The target is the phage XkdN-like protein from Clostridiaceae.

Target sequence: MSKESMKKATFKDIINKKLKRDQDKLKVVEIPVTSMGKKIPFVKPDDDVILDIMDEISTESTVSQQMAVTRKLIYMSCPMLQDPELHKEINVVDPFDVVKEVFDIADVNEIGEHLSKLIGMDKVTEDIKN

Starting minibinder sequence: MSELYELIKEAVEEGDEERLLEIGRRYGARRAMFFLGLRIHGVAANPDDPDGARKIELIKRVQRRIAEEDRRAQ

Here is the predicted structure of the unmutated complex.
């Protein structure tokens, strides 16, 4: 079977593809935060957001700068942290400082590892026989 | 099922620089650079690791080599 045997897409097929992507964006995953004894809801960011964050790592990035990229991924994946009312309550000016104000380095590492598994950016395709 | 981050984590623990470079070639420099940065965070989060400094230096060296190889391929 070749790609040349695939049927032509209709306008409706394009609309249905978009609707399915919209539904997939609604997926929420609860990530445990050991220090809080609670789970926090996370949502996978759009691919372009993830790619922009990845591009912030360079050969000139310090350890501190690379750790800040992890905090940005957490922020962009967590609607509760993005809430302006939270920013007001904890008196943060730069929204990306929210993560640093709420979570210590161990918390950020724990959340980041769960996010790496959730967002599918670290998945490796292997041959699987059925 | 294997995950790219877990492959990187394992290779860093073993000090396997060549395997990390192979990961970068196979799965892409962009993803590899990012997950190497996440591994730096994990190493830094464990101050009791006697090999922490060595692991960070390995990661930074691999990041430089992956970026150089990617630049040459373009």
């Amino acid at each position: 079977m070749s790609k040349e045997s695939m049927k032509k897409a209709t306008f409706k097929d394009i609309i249905n593809k978009k609707l399915k992507r919209d539904q997939d964006k609604l997926k929420v995953v609860e990530i445990p935060v050991t220090s809080m004894g609670k789970k926090i809801p996370f949502v996978k960011p759009d691919d372009d957001v993830i790619l922009d964050i990845m591009d912030e790592i360079s050969t000139e990035s310090t350890v501190s700068q690379q750790m800040a990229v992890t905090r940005k991924l957490i922020y962009m994946s967590c609607p509760m942290l993005q809430d302006p009312e939270l920013h007001k309550e904890i008196n943060v000016v730069d929204p990306f400082d929210v993560v640093k104000e709420v979570f210590d380095i161990a918390d950020v590492n724990e959340i980041g590892e769960h996010l790496s598994k959730l967002i599918g950016m670290d998945k490796v395709t292997e041959d699987i026989k059925n | 099922m294997s995950e790219l981050y877990e492959l990187i984590k394992e290779a860093v623990e073993e000090g396997d620089e060549e395997r990390l470079l192979e990961i970068g070639r196979r799965y892409g420099a962009r993803r590899a650079m990012f997950f190497l940065g996440l591994r730096i965070h994990g190493v830094a989060a464990n101050p009791d690791d006697p090999d922490g400094a060595r692991k960070i230096e390995l990661i930074k060296r691999v990041q430089r080599r992956i970026a150089e190889e990617d630049r040459r391929a373009q």

Every structure and binding outcome here is a computed prediction, not a measurement.

Q: Imagine a candidate that differs from the starting binder only by A44→L. This alanine, in helix 3, rests against the target's M67. How would the affinity compare?

A: It is predicted to be higher. Leucine still touches M67, and its larger hydrophobic side chain probably covers the methionine better, although a few contacts elsewhere disappear. This candidate becomes the template, the best design so far, on which the next is built.

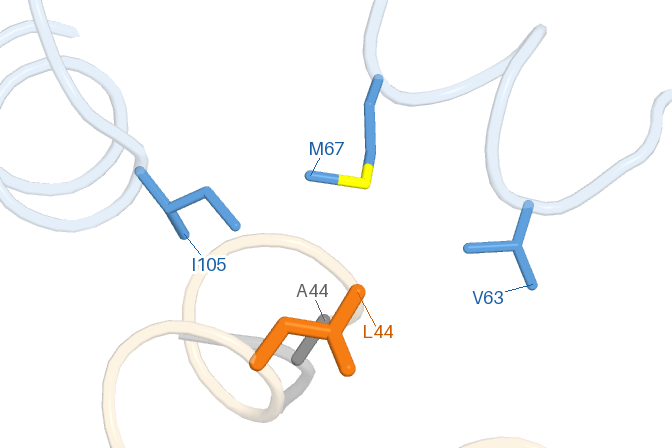
A44→L beside target V63, M67 and I105, with the old side chain gray, the new one orange and target residues blue. The close-ups each come from a single predicted structure, whose polar contacts are dashed; a bond that most other predictions lack is treated as absent in the text.

Q: R30, in the binder's helix 3, lies against target L51 and M54 and forms a salt bridge with D55. Would R30→Q compromise the binder's hold?

A: Yes, the predicted hold is far weaker. Glutamine keeps M54 and hydrogen-bonds to D55, but gives up L51 and the charge pairing. Arginine's reach and positive charge probably both matter, and R30 stays.

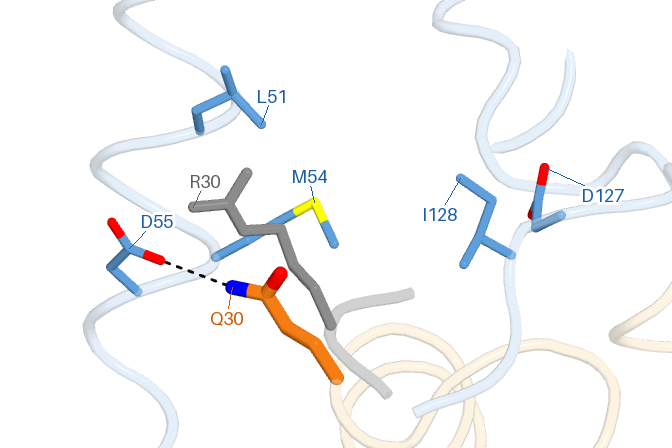
R30→Q with target L51, M54 and D55.

Q: The binder's M33, also in helix 3, touches target I57 and S58. Plainly, does M33→H help or harm binding?

A: It harms predicted binding severely. Histidine meets I57 but no longer S58, and the binder's K9 loses a salt bridge to target E113. A rigid, polar ring may follow this surface less well than flexible methionine. The template keeps M33.

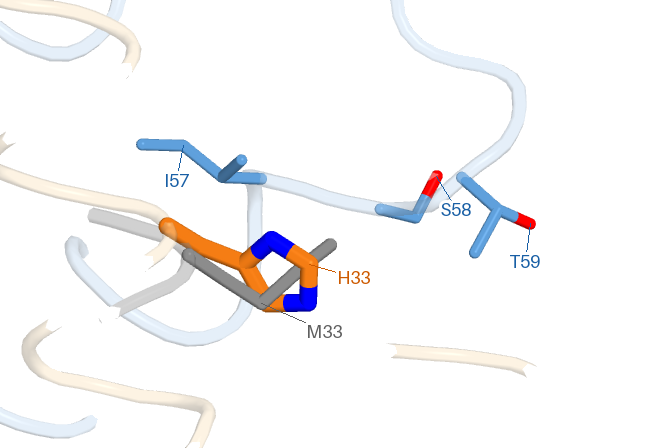
M33→H with target I57, S58 and T59.

Q: Next along the binder, F34 sits against target M54, V69 and L73. Could F34→I cost some grip?

A: Yes, the modelled grip loosens greatly, and the candidate cannot be placed reliably on the target. Isoleucine is hydrophobic too, so this patch probably needs the size and shape of the aromatic ring. F34 remains.

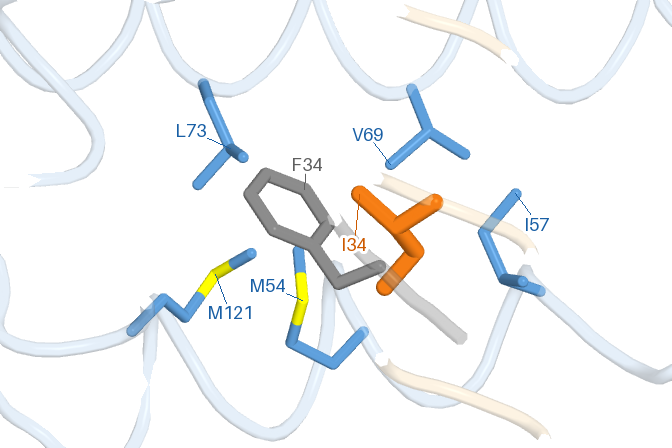
The site of F34→I, with target M54, V69 and L73.

Q: A45, at the end of the binder's helix 3, touches target N109. Which direction does binding move with A45→E?

A: Sharply downward in the prediction, with no dependable bound arrangement. A larger, charged side chain may be hard to accommodate where the helix comes so close to the target. The substitution is dropped.

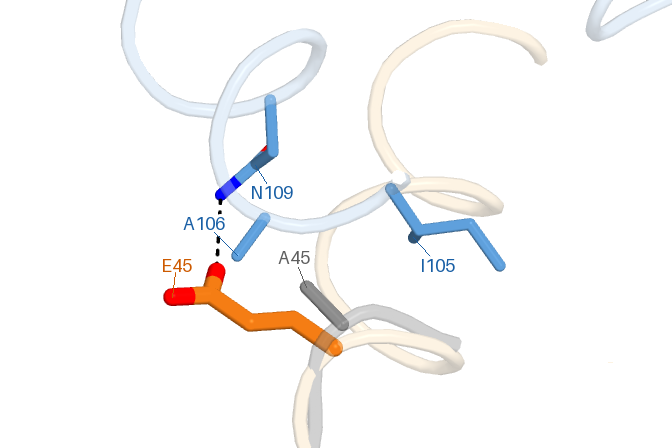
The site of A45→E, with target I105, A106 and N109.

Q: In the binder's helix 4, K60 only grazes target S61, T62 and V63. Is binding gained or reduced with K60→M?

A: Gained, by a large predicted margin. Methionine settles against T62 and V63. Elsewhere, binder L44 reaches target I105, and the backbone of binder S2 hydrogen-bonds to target S116. Closer packing may help in this template, though the gain need not all arise at position 60. K60→M is carried forward with A44→L.

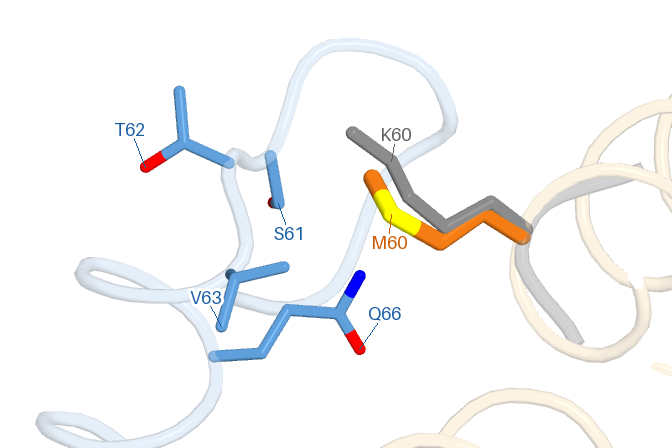
K60→M with target S61, T62, V63 and Q66.

Q: Imagine the new template with just R31→F, replacing a helix 3 arginine that leans on target M121. How would the affinity compare?

A: It is expected to be far lower, and no trustworthy complex emerges. A neighbouring methionine might seem to invite phenylalanine, but the site may need a flexible side chain with a polar tip. R31 is retained.

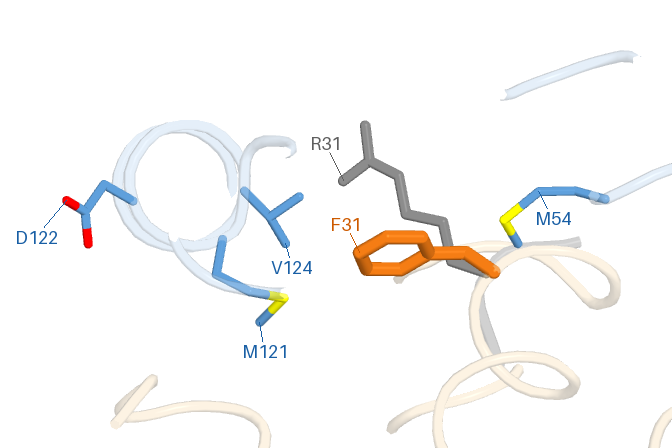
The site of R31→F, with target M54, M121, D122 and V124.

Q: H41, in the binder's helix 3, contacts target M67, T70, V108 and N109. Would H41→S compromise the hold?

A: Unlikely; the hold is predicted to tighten. Serine gives up T70 and V108, keeps M67 and N109, and adds a hydrogen bond to N109. Binder F34 also gains contact with target I53. A small polar residue may let the helix seat better than the bulky ring does. H41→S joins the template.

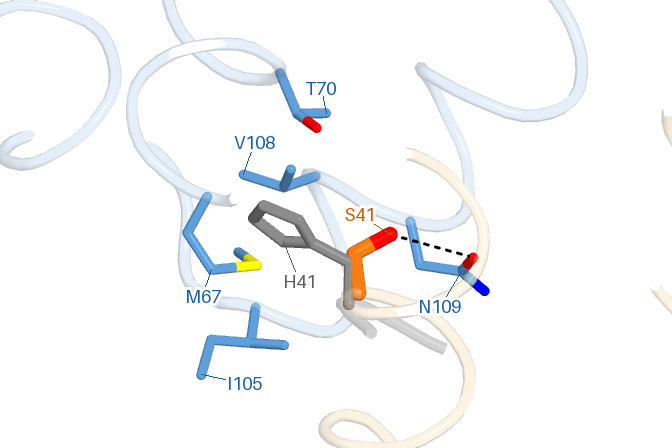
H41→S with target M67, T70, V108 and N109.

Q: The binder's M60 now rests on target T62. Plainly, does restoring lysine with M60→K help or harm?

A: Neither, really; predicted binding is about the same. Lysine again just skims target S61, T62 and V63. Methionine's earlier advantage may depend on the rest of the binder, which now includes S41, but the contacts do not explain the difference. The template keeps M60.

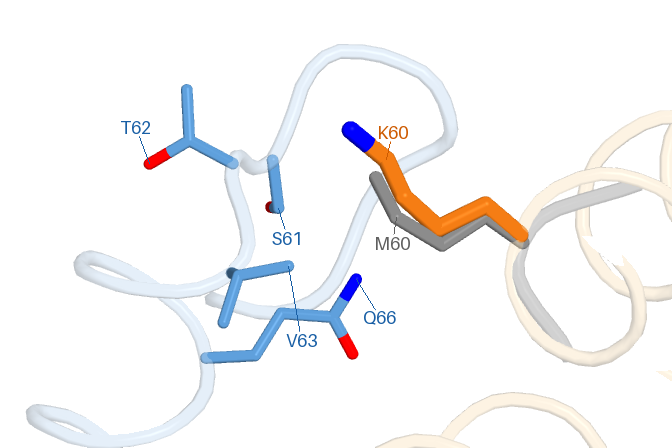
M60→K with target S61, T62, V63 and Q66.

Q: Binder R31 now touches target M54 and M121 and hydrogen-bonds to the backbone of M121 and K123. Could R31→Q cost some grip?

A: No, the computed grip stays much as before. Glutamine preserves both packing contacts and the bond to M121, losing the one to K123. Set beside phenylalanine, this suggests that flexibility and hydrogen bonding matter more here than charge. The template is unchanged.

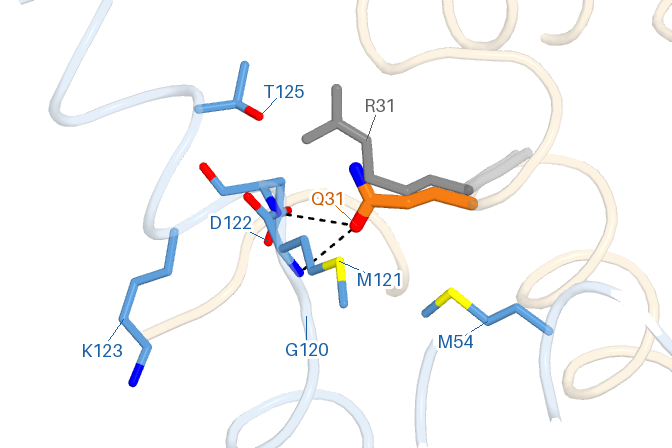
R31→Q with target M54, M121 and K123.

Q: G28, in the loop between the binder's helices 2 and 3, has no lasting contact with the target. Which direction does binding move with G28→N?

A: Steeply downward, as modelled. Asparagine makes no stable contact either, but the binder shifts, and its M1 and S2 leave target E113 and S116. Glycine probably allows a tight turn that positions the helices, so it stays.

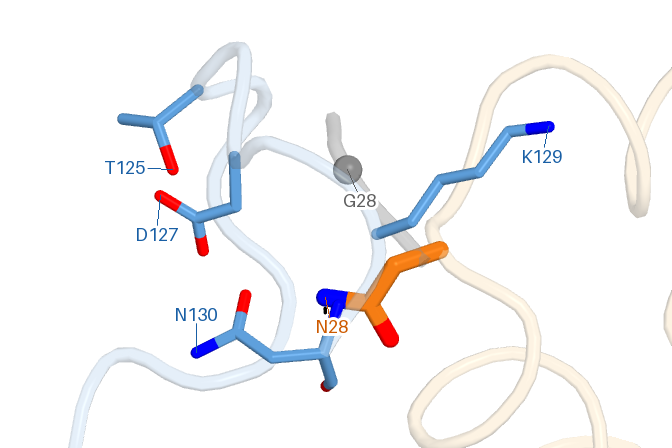
G28→N with target T125, D127, K129 and N130.

Q: Return to binder M60 and its contact with target T62. Is binding gained or reduced with M60→Q?

A: Neither; predicted binding is essentially unchanged. Glutamine only brushes target S61, T62, V63 and Q66. Since methionine, lysine and glutamine fare alike, packing here seems to add little in this template, which retains M60.

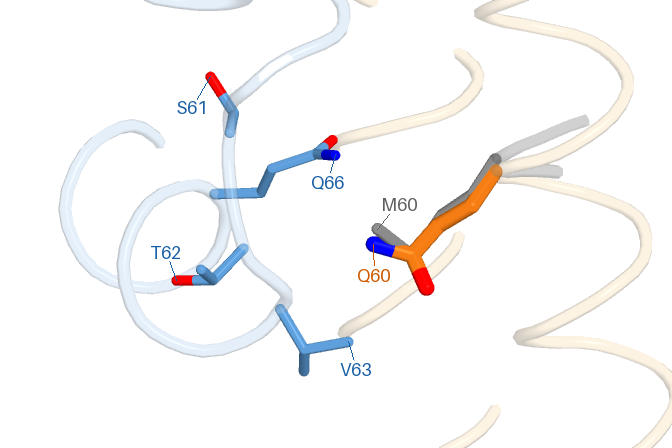
M60→Q with target S61, T62, V63 and Q66.

Q: Picture a candidate whose only substitution is L38→N, midway along helix 3, where leucine lies against target T70 and G112. How would its affinity compare with the template's?

A: It is predicted to be much lower, with no reliable placement on the target. Leucine probably fills the hollow over the target's glycine, a job for which the shorter, polar asparagine is poorly suited. L38 remains.

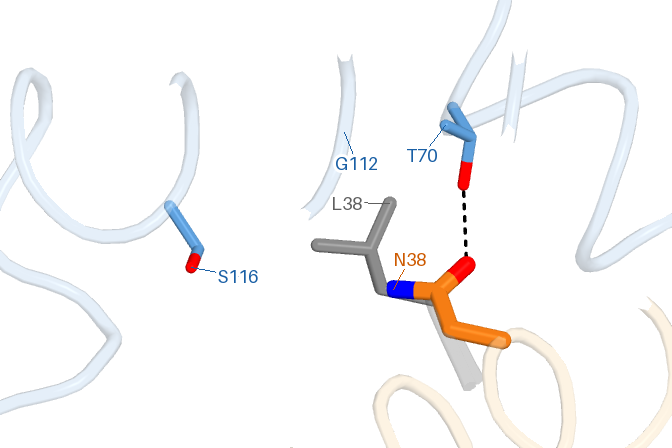
The site of L38→N, with target T70, G112 and S116.

Q: R26, in the binder's helix 2, touches target V124 and hydrogen-bonds through its own backbone to T125. Would R26→E compromise the hold?

A: Unlikely; the modelled hold stays about level. Glutamate loses those contacts and makes only glancing contact with target K129. Tolerance of a charge reversal suggests a peripheral position. With nothing clearly gained, R26 stays.

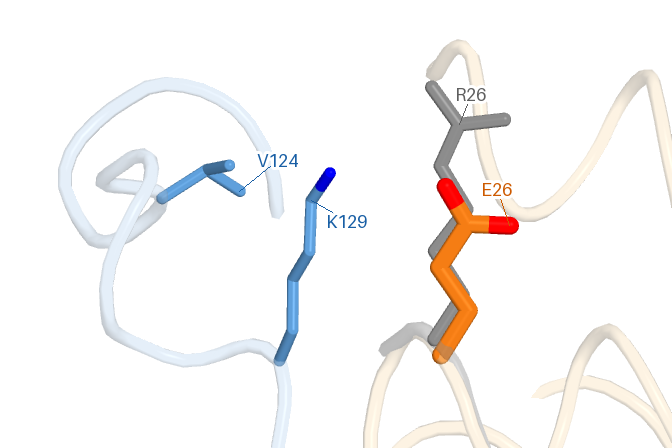
R26→E with target V124 and K129.

Q: Q63, in the binder's helix 4, hydrogen-bonds to target Q66. Plainly, does Q63→N help or harm?

A: It does great harm to predicted binding. Asparagine offers the same amide on a chain one carbon shorter and scarcely reaches Q66. The hydrogen bond disappears, and contacts at the binder's N-terminus rearrange. Length is the likely issue, and Q63 is kept.

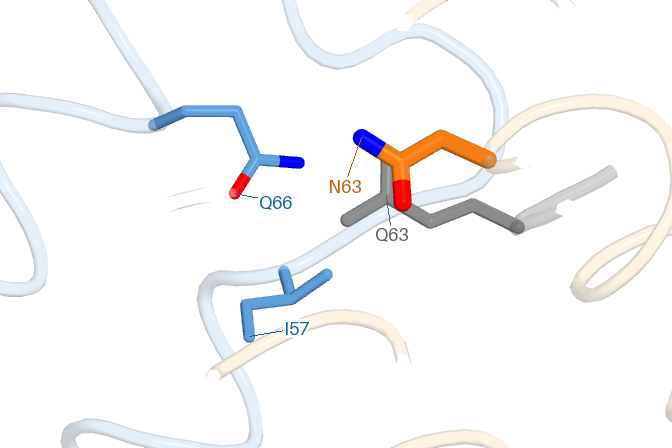
Q63→N with target I57 and Q66.

Q: At the binder's N-terminus, M1 lies against target E113. Could M1→V cost some grip?

A: No, the grip is expected to stay roughly as it is. Valine touches E113 too, suggesting that this contact at the chain's end does not require methionine's shape. The template is left alone.

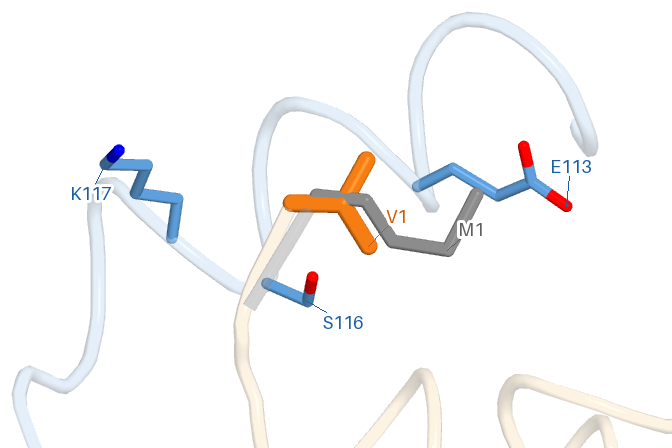
M1→V with target E113, S116 and K117.

Q: Binder A45 now nestles against target I105 and A106. Which direction does binding move with A45→Y?

A: Far downward in the prediction, leaving the bound arrangement uncertain. Both charged glutamate and aromatic tyrosine fare badly here, which points to limited room as the likely shared cause. Alanine stays.

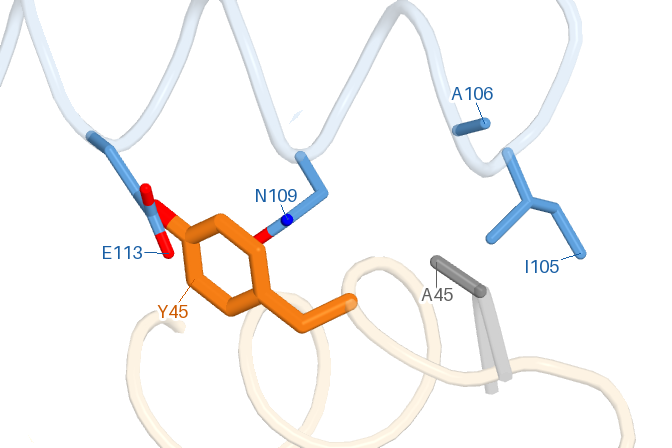
A45→Y laid onto the template's pose, with target I105, A106, N109 and E113.

Q: Consider again binder Q63 and its hydrogen bond to target Q66. Is binding gained or reduced with Q63→S?

A: Predicted binding is greatly reduced. Serine does hydrogen-bond to Q66, but the binder shifts. Its E3 pairs with target K117 while approaching the like-charged D122, and its M1 and S2 lose contacts. Glutamine's length may allow the bond without displacing the binder, so Q63 remains.

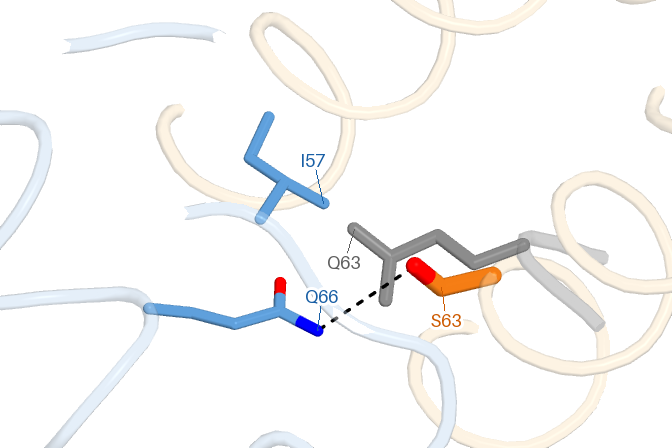
Q63→S with target I57 and Q66.

Q: Imagine the template with only G42→Q, at a helix 3 glycine whose backbone hydrogen-bonds to target N109. How would the affinity compare?

A: The computed affinity is far lower. Glutamine lies against N109, but the backbone bond is gone, and binder M1 and S2 part from target E113 and S116. The added side chain probably obstructs a close approach. G42 is kept.

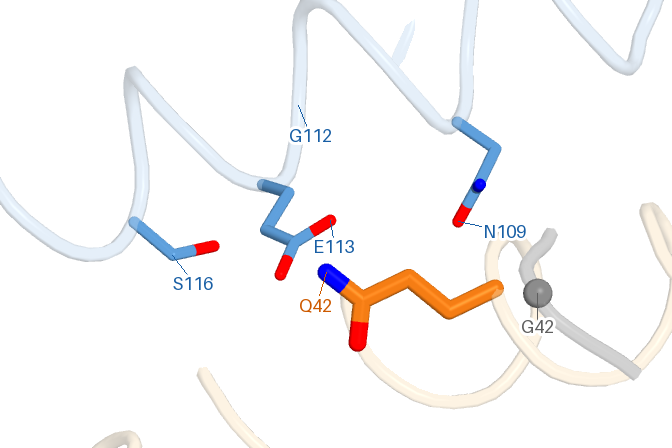
G42→Q with target N109, G112, E113 and S116.

The best candidate overall carries H41→S + A44→L + K60→M. It is predicted to bind far better than the starting binder, and its interface is modelled with confidence.

Final sequence: MSELYELIKEAVEEGDEERLLEIGRRYGARRAMFFLGLRISGVLANPDDPDGARKIELIMRVQRRIAEEDRRAQ

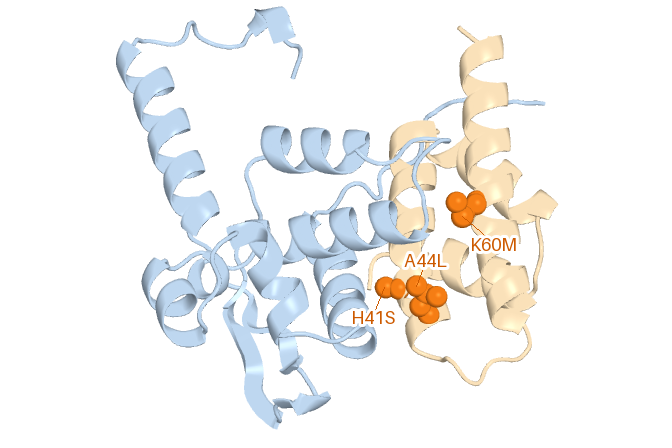
The whole final complex, with the target pale blue, the binder pale orange and the side chains that differ from the start as orange spheres.

What, then, does this target want from a binder? The predictions favor an interface carried by helix 3, with well-fitted hydrophobic side chains: M33 beside target S58, aromatic F34 against target I53, M54 and L73, L38 over target T70 and G112, and L44 against target M67 and I105. Where that helix passes target I105 to N109, they favor small residues, namely hydrogen-bonding serine at 41, glycine at 42 and alanine at 45.

Around this core, they favor polar side chains with reach: arginine at binder position 30 for target D55, glutamine at 63 for target Q66, and arginine or glutamine at 31 for the backbone of target M121. Binder positions 1 and 26 tolerate the substitutions tried, as does 60 once S41 is present.

The predictions argue against enlarging binder positions 42 or 45, shortening 30 or 63, placing rings at 31 or 33, trading the ring at 34 for isoleucine, or making 38 polar. They also favor keeping the loop glycine at 28, which appears to matter even without a steady contact of its own.